The target is a bacterial protein encoded in hypervariable junctions of pilus gene clusters.

Target sequence: MKDVMIYKEYIGSVHYNTEDEIFYGKIEGINDSISYEGSSVSELKSAFEEAVEDYLELCNLNGKEPEKMYKGSFNVRITPELHKQAAQRALIAGKSLNQYVEEAIEKYSAKEQK

Starting minibinder sequence: QDDEDFAVWEASRRIRRFLRRRGVPPSLLIRYNPEDDTFYIYDTRNGVLIFRFRAEDVDEDLRLFRVLR

All structures and effects described here are computed predictions, and none has been confirmed by experiment.

## Round 1: position 31

What happens when the binder's arginine 31 is changed to asparagine?

The swap is predicted to weaken binding. In the starting design, which remains the parent, Arg31 reaches from the first strand to form a salt bridge with the target's Asp32. Short, polar asparagine probably replaces neither its charge nor its packing, though the variant cannot be placed reliably.

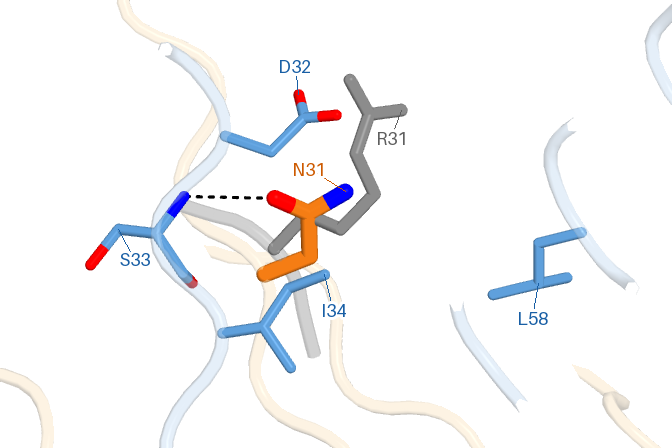
Arginine 31 (old side chain, gray) to asparagine (new, orange), with target residues Asp32, Ser33, Ile34 and Leu58 in blue. Dashes in these pictures mark polar contacts in a single prediction; the text follows the consensus of the predictions, so the two can differ.

## Round 2: position 44

How does the binder fare with threonine 44 to asparagine?

Binding is predicted to weaken. The parent's Thr44 rests against the target's Asp54 from a loop, while the variant's placement is uncertain. Threonine's compact, branched shape may matter here.

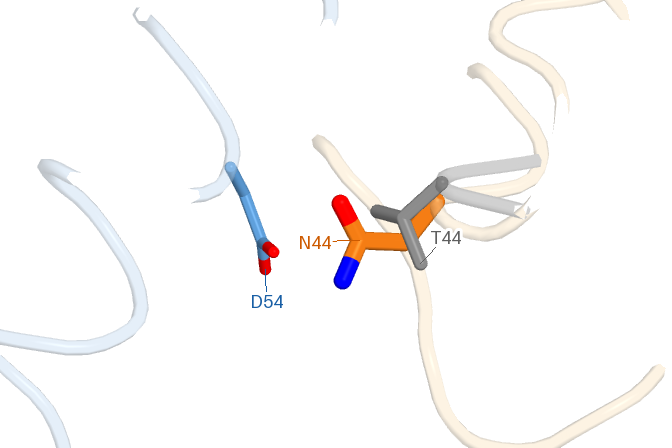
Threonine 44 to asparagine, overlaid on the parent's pose, beside the target's Asp54.

## Round 3: positions 2 and 16

What comes of pairing aspartate 2 to glutamate with arginine 16 to tryptophan?

Together they are predicted to weaken binding. The binder's loop residue Asp2 lies against the target's His15, and its first-helix Arg16 grazes the target's Ser35. No dependable complex emerges, and neither swap can be singled out.

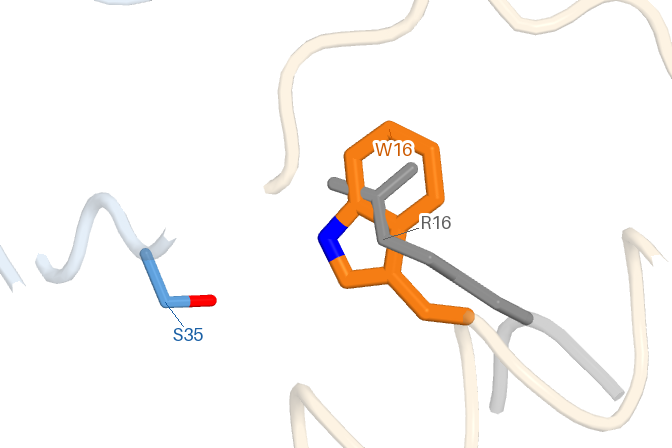
Arginine 16 to tryptophan, near the target's Ser35.

## Round 4: positions 29 and 31

What if leucine 29 to asparagine accompanies arginine 31 to asparagine?

This pair is predicted to weaken binding greatly. Leu29, on the binder's first strand, normally packs against Asp54 and Leu58 of a target helix. The new contacts are unclear, but the drop exceeds that of Asn31 alone, suggesting that leucine's hydrophobic packing matters.

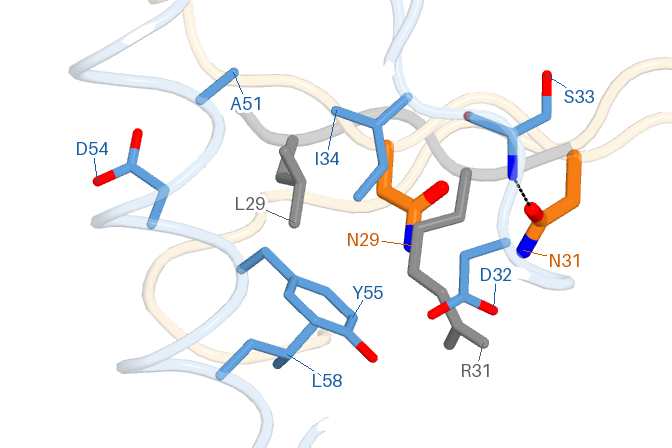
Leucine 29 and arginine 31, each to asparagine, with target residues including Asp32, Ile34, Asp54 and Leu58.

## Round 5: position 46

What does asparagine 46 to threonine do?

It is predicted to strengthen binding, and Thr46 joins the parent. Both the old and new side chains in this binder loop only brush the target's Leu61, so the contacts do not explain the gain.

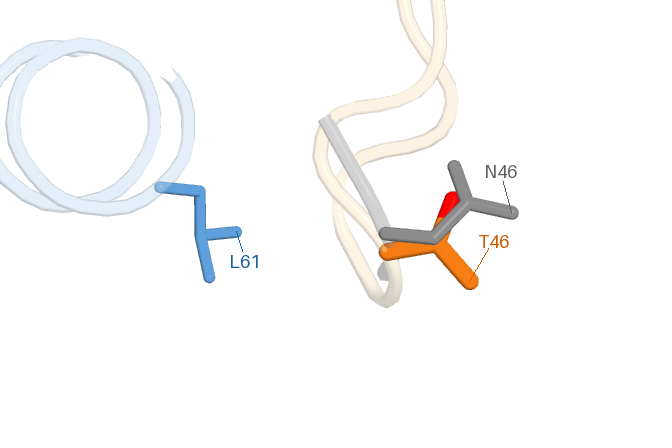
Asparagine 46 to threonine, beside the target's Leu61.

## Round 6: position 6

How does the parent respond to phenylalanine 6 to leucine?

Predicted binding weakens sharply. Phe6, in the binder's first helix, leans on the target's Tyr24, and the leucine variant finds no convincing position. This parent may depend on that particular fit, which hydrophobicity alone does not supply.

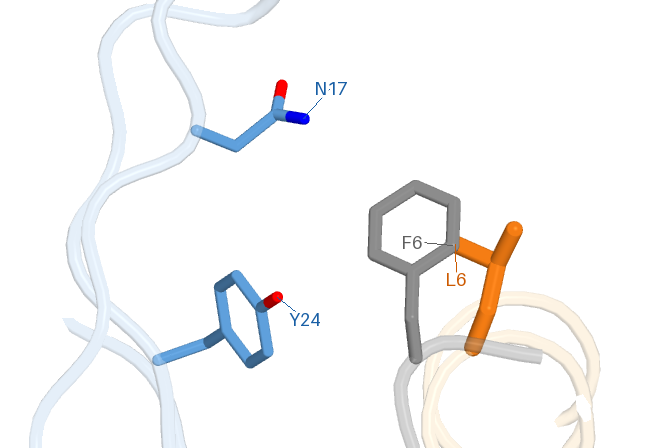
Phenylalanine 6 to leucine, overlaid on the parent's pose, with the target's Asn17 and Tyr24.

## Round 7: position 13

What follows from arginine 13 to phenylalanine?

The swap is predicted to weaken binding severely. From the binder's first helix, Arg13 forms salt bridges with the target's Asp20 and Glu37. An uncharged ring cannot pair with these acids, which may be why the variant has no well-defined pose.

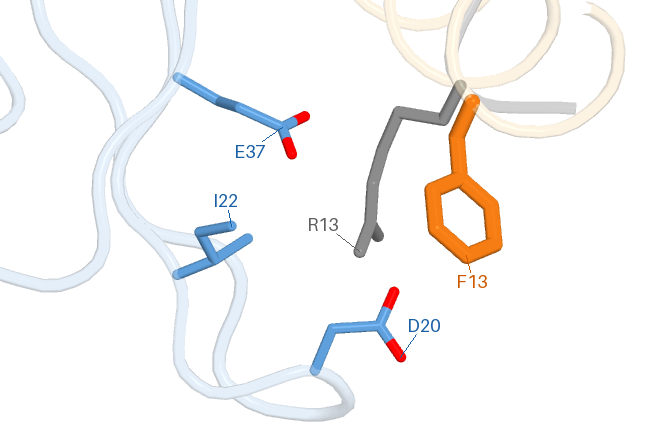
Arginine 13 to phenylalanine, superimposed on the parent's pose, with the target's Asp20, Ile22 and Glu37.

## Round 8: positions 8 and 13

And valine 8 to histidine with arginine 13 to glutamine?

Again binding is predicted to weaken greatly, with no reliable pose. The binder's helical Val8 only skims the target's Ser33. Glutamine can form hydrogen bonds but cannot keep Arg13's salt bridges, so lost charge is a plausible cause, although His8 may contribute.

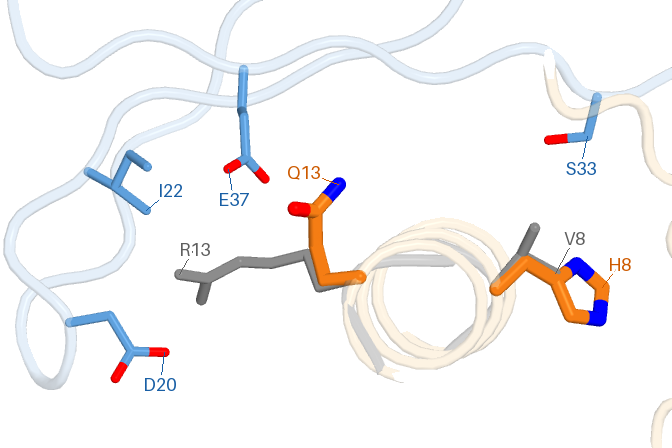
Arginine 13 to glutamine and valine 8 to histidine, overlaid on the parent's pose, with the target's Asp20, Ile22, Ser33 and Glu37.

## Round 9: position 31

What is the effect of arginine 31 to tyrosine?

It is predicted to weaken binding by a wide margin. In this parent, Arg31 packs against the target's Asp32 and Ile34 and pairs with Asp32's charge. A rigid, bulky ring may fit that spot poorly, but the variant's contacts are unresolved.

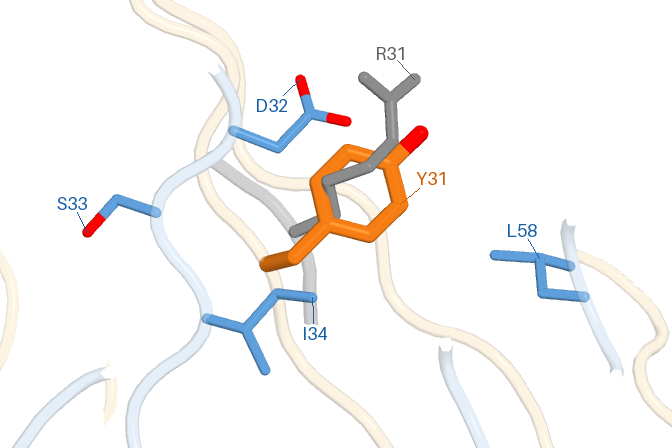
Arginine 31 to tyrosine, with the target's Asp32, Ser33, Ile34 and Leu58.

## Round 10: position 29

How does leucine 29 to isoleucine turn out?

Binding is predicted to weaken steeply, and the binder's placement becomes uncertain. Isoleucine is similarly hydrophobic but branches closer to the backbone, so packing against the target's Asp54 and Leu58 appears to depend on leucine's shape too.

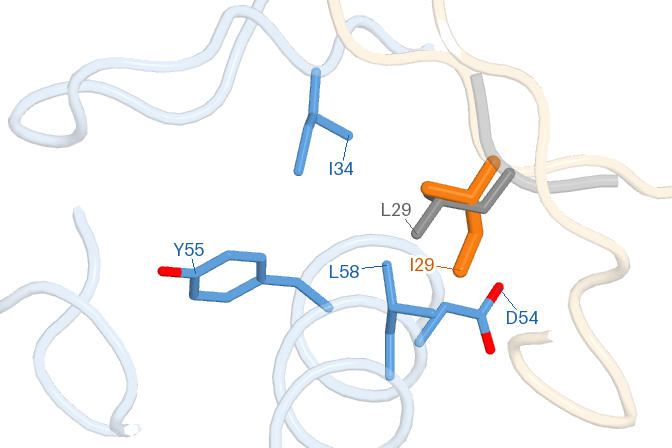
Leucine 29 to isoleucine, laid over the parent's pose, with the target's Ile34, Asp54, Tyr55 and Leu58.

## Round 11: position 6

What about phenylalanine 6 to histidine?

This swap is predicted to weaken binding greatly, leaving no trustworthy pose. Histidine keeps a flat ring but is more polar, and may be a poorer packing partner for the target's Tyr24.

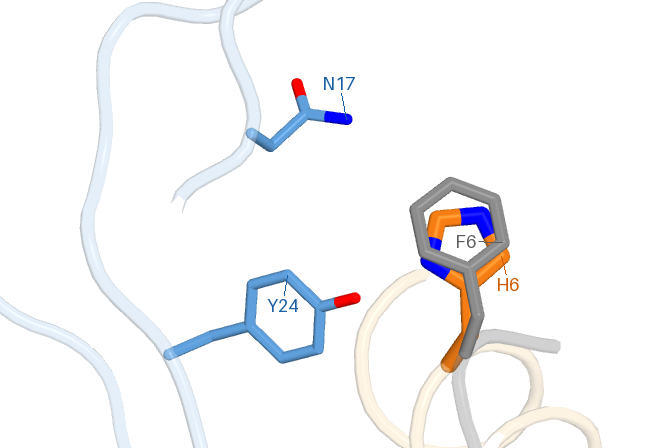
Phenylalanine 6 to histidine, overlaid on the parent's pose, with the target's Asn17 and Tyr24.

## Round 12: positions 34 and 47

What do proline 34 to alanine and glycine 47 to arginine do in the binder's loops?

They are predicted to weaken binding. Ala34 loses proline's faint contact with the target's Asn31 and Asp32. Where Gly47 brushes the target's Leu58, Leu61 and Asn62, Arg47 forms salt bridges with its Asp54 and Glu57. However, the binder shifts and its Trp9 leaves the target's Asn17, so the new bridges may come at the expense of the wider fit.

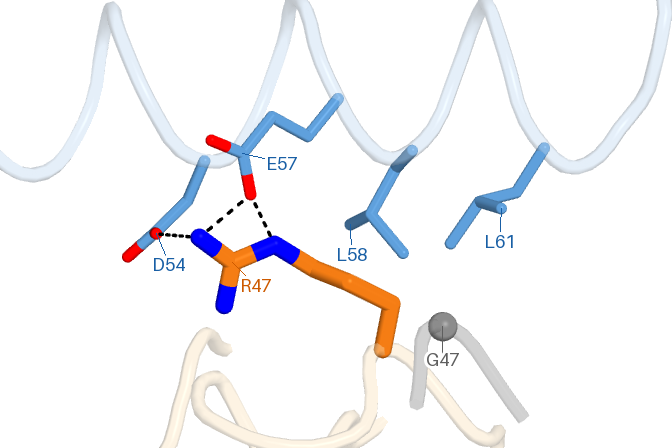
Glycine 47 to arginine, with the target's Asp54, Glu57, Leu58 and Leu61.

## Round 13: positions 12 and 34

How do serine 12 to histidine and proline 34 to tyrosine fare together?

Predicted binding weakens drastically. The binder's helical Ser12 lightly touches the target's Ser35, as its Pro34 does the target's Asn31 and Asp32. Larger side chains might crowd these spots, but without a credible pose the cause stays open.

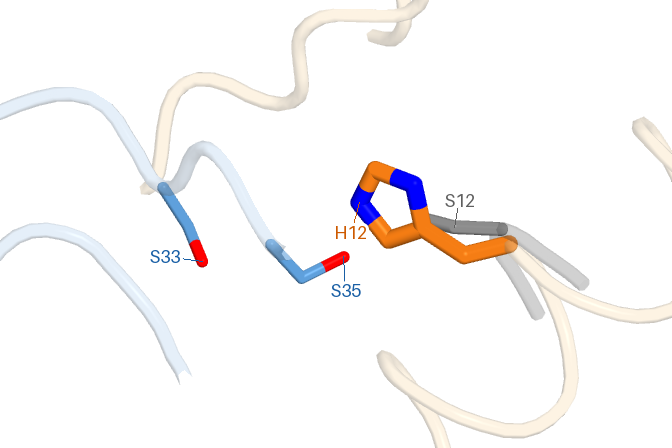
Serine 12 to histidine, superimposed on the parent's pose, with the target's Ser33 and Ser35.

## Round 14: positions 31 and 35

What if arginine 31 to tyrosine comes with glutamate 35 to tyrosine?

The pair is predicted to weaken binding greatly, and the complex is poorly defined. The binder's loop residue Glu35 hardly reaches the target's Asn31. Tyr31 alone gives a large loss in round 9 and could account for this one.

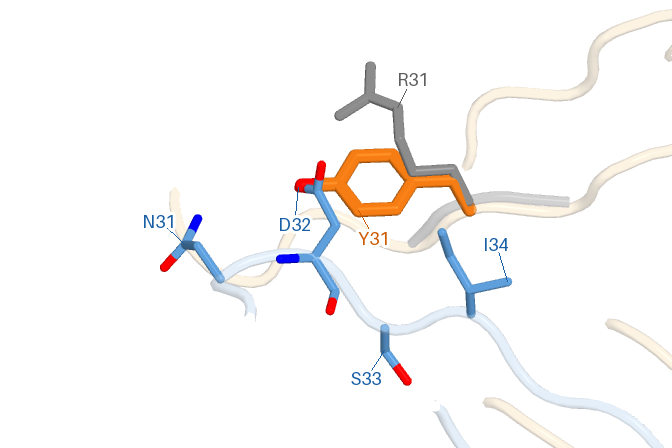
Arginine 31 to tyrosine, overlaid on the parent's pose, with the target's Asn31, Asp32, Ser33 and Ile34.

## Round 15: position 10

What comes of glutamate 10 to lysine?

The swap is predicted to strengthen binding greatly, and Lys10 is carried forward. Glu10, in the binder's first helix, has no lasting target contact, whereas lysine forms a salt bridge with the target's Asp20. Reversing the charge probably suits this acidic patch. Packing also spreads, as the binder's Phe6, Trp9 and Leu29 pick up the target's Asn17, Glu37 and Ile34, respectively.

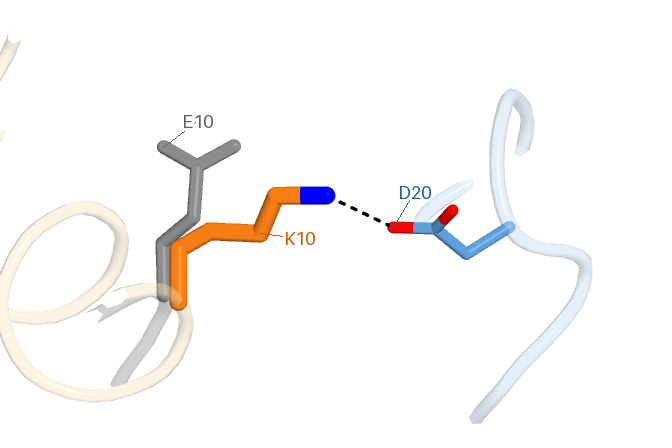
Glutamate 10 to lysine, beside the target's Asp20.

## Round 16: position 44

How does the parent take threonine 44 to valine?

Binding is predicted to stay about the same, so the parent keeps Thr44. Valine has a similar branched shape without the hydroxyl, and still packs against the target's Asp54. Alongside round 2, this suggests that shape counts for more than polarity here.

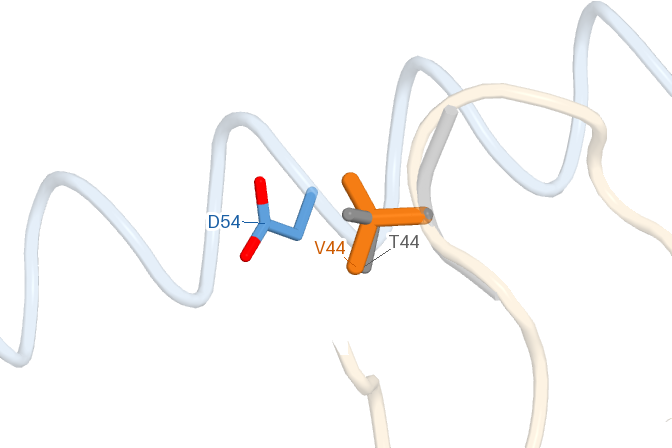
Threonine 44 to valine, beside the target's Asp54.

## Round 17: positions 27 and 31

What results from serine 27 to arginine with arginine 31 to isoleucine?

The pair is predicted to strengthen binding, and both swaps enter the parent. Binder loop position 27 makes no consistent target contact before or after. Ile31 gives up the salt bridge but packs against the target's Asp32 and Ile34, while the binder's Leu29 loses contact with Ile34. Compact hydrophobic packing may stand in for charge, though the two swaps' contributions cannot be separated.

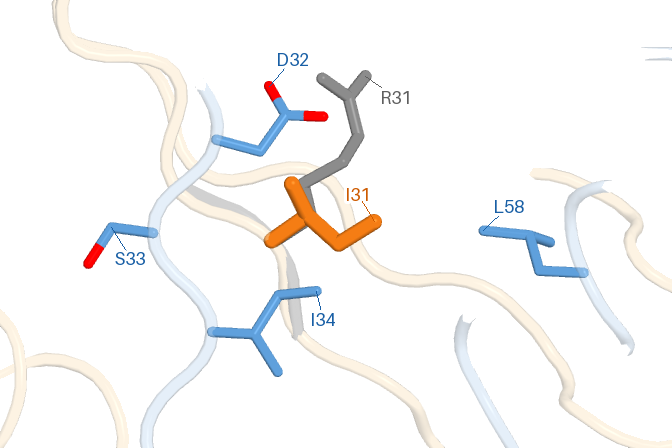
Arginine 31 to isoleucine, with the target's Asp32, Ser33, Ile34 and Leu58.

## Round 18: positions 6 and 45

What happens with phenylalanine 6 to valine and arginine 45 to leucine?

Predicted binding is essentially unchanged, and the parent stands. Val6 keeps contact with the target's Tyr24 but not its Asn17, and binder loop position 45 grazes the target's Leu61 either way. The binder's Lys10 switches from the target's Asp20 to Glu19, and its Trp9 stops packing against the target's Glu37. A ring at position 6 thus seems dispensable here, perhaps because the improved parent is more forgiving or Leu45 compensates.

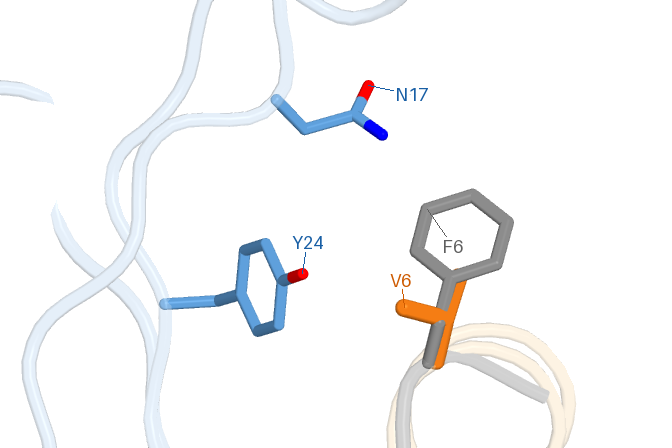
Phenylalanine 6 to valine, with the target's Asn17 and Tyr24.

## Round 19: positions 1 and 9

How do glutamine 1 to threonine and tryptophan 9 to leucine affect the parent?

They are predicted to weaken binding. Neither residue at the binder's tip holds a target contact. Its helical Trp9 spans the target's Asn17, Ile22, Tyr24, Ser35 and Glu37, hydrogen bonding to the last. Leucine loses Asn17, Ile22 and that bond, making it the likelier cause. The binder's Phe6 gains contact with the target's Asp20, but its Lys10 loses the salt bridge there.

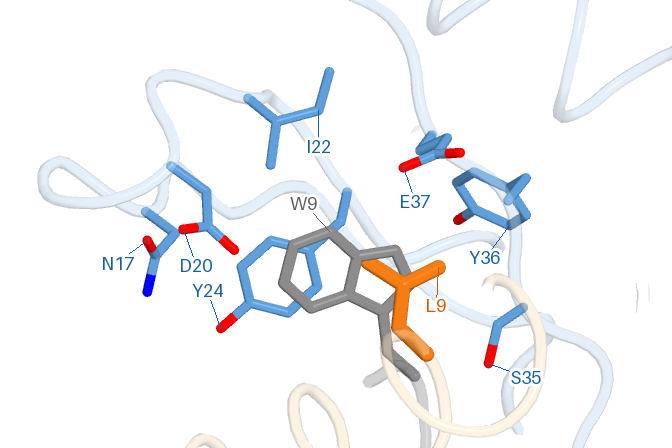
Tryptophan 9 to leucine, with target residues including Asn17, Ile22, Tyr24, Ser35 and Glu37.

## The resulting design

Which design comes out ahead?

The design from round 17 is predicted to bind far more strongly than the start, with a confidently modelled interface. It carries glutamate 10 to lysine, serine 27 to arginine, arginine 31 to isoleucine and asparagine 46 to threonine.

Final sequence: QDDEDFAVWKASRRIRRFLRRRGVPPRLLIIYNPEDDTFYIYDTRTGVLIFRFRAEDVDEDLRLFRVLR

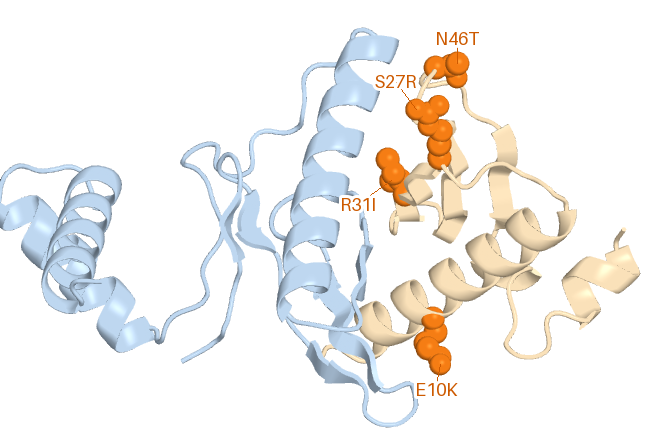
The whole final complex, with the target pale blue, the binder pale orange and side chains that differ from the start as orange spheres.

## The target's preferences

What does this target want from a binder?

On the binder's first helix, the predictions favor positive side chains, Lys10 and Arg13, facing the target's acidic Asp20 and Glu37 patch. They also favor broad, hydrogen-bonding Trp9 across the target's strands, and phenylalanine at position 6 against the target's Tyr24, with valine tolerated in one combination.

On the binder's first strand, they favor Leu29 against the target's Asp54, Tyr55 and Leu58, and Ile31, tested only with Arg27, against the target's Asp32 and Ile34. A small branched residue suits binder position 44, and threonine suits 46. The binder's Tyr32 and Gly47 add backbone hydrogen bonds to the target's Ser33 and Asn62, while its Asp5 and Tyr42, never varied, pack against the target's Lys26 and Leu58.

The predictions argue against neutral residues at binder position 13, leucine or histidine at 6, replacing Leu29, asparagine or tyrosine at 31, asparagine at 44 and probably shrinking Trp9. They favor a new salt bridge when the surrounding fit is preserved.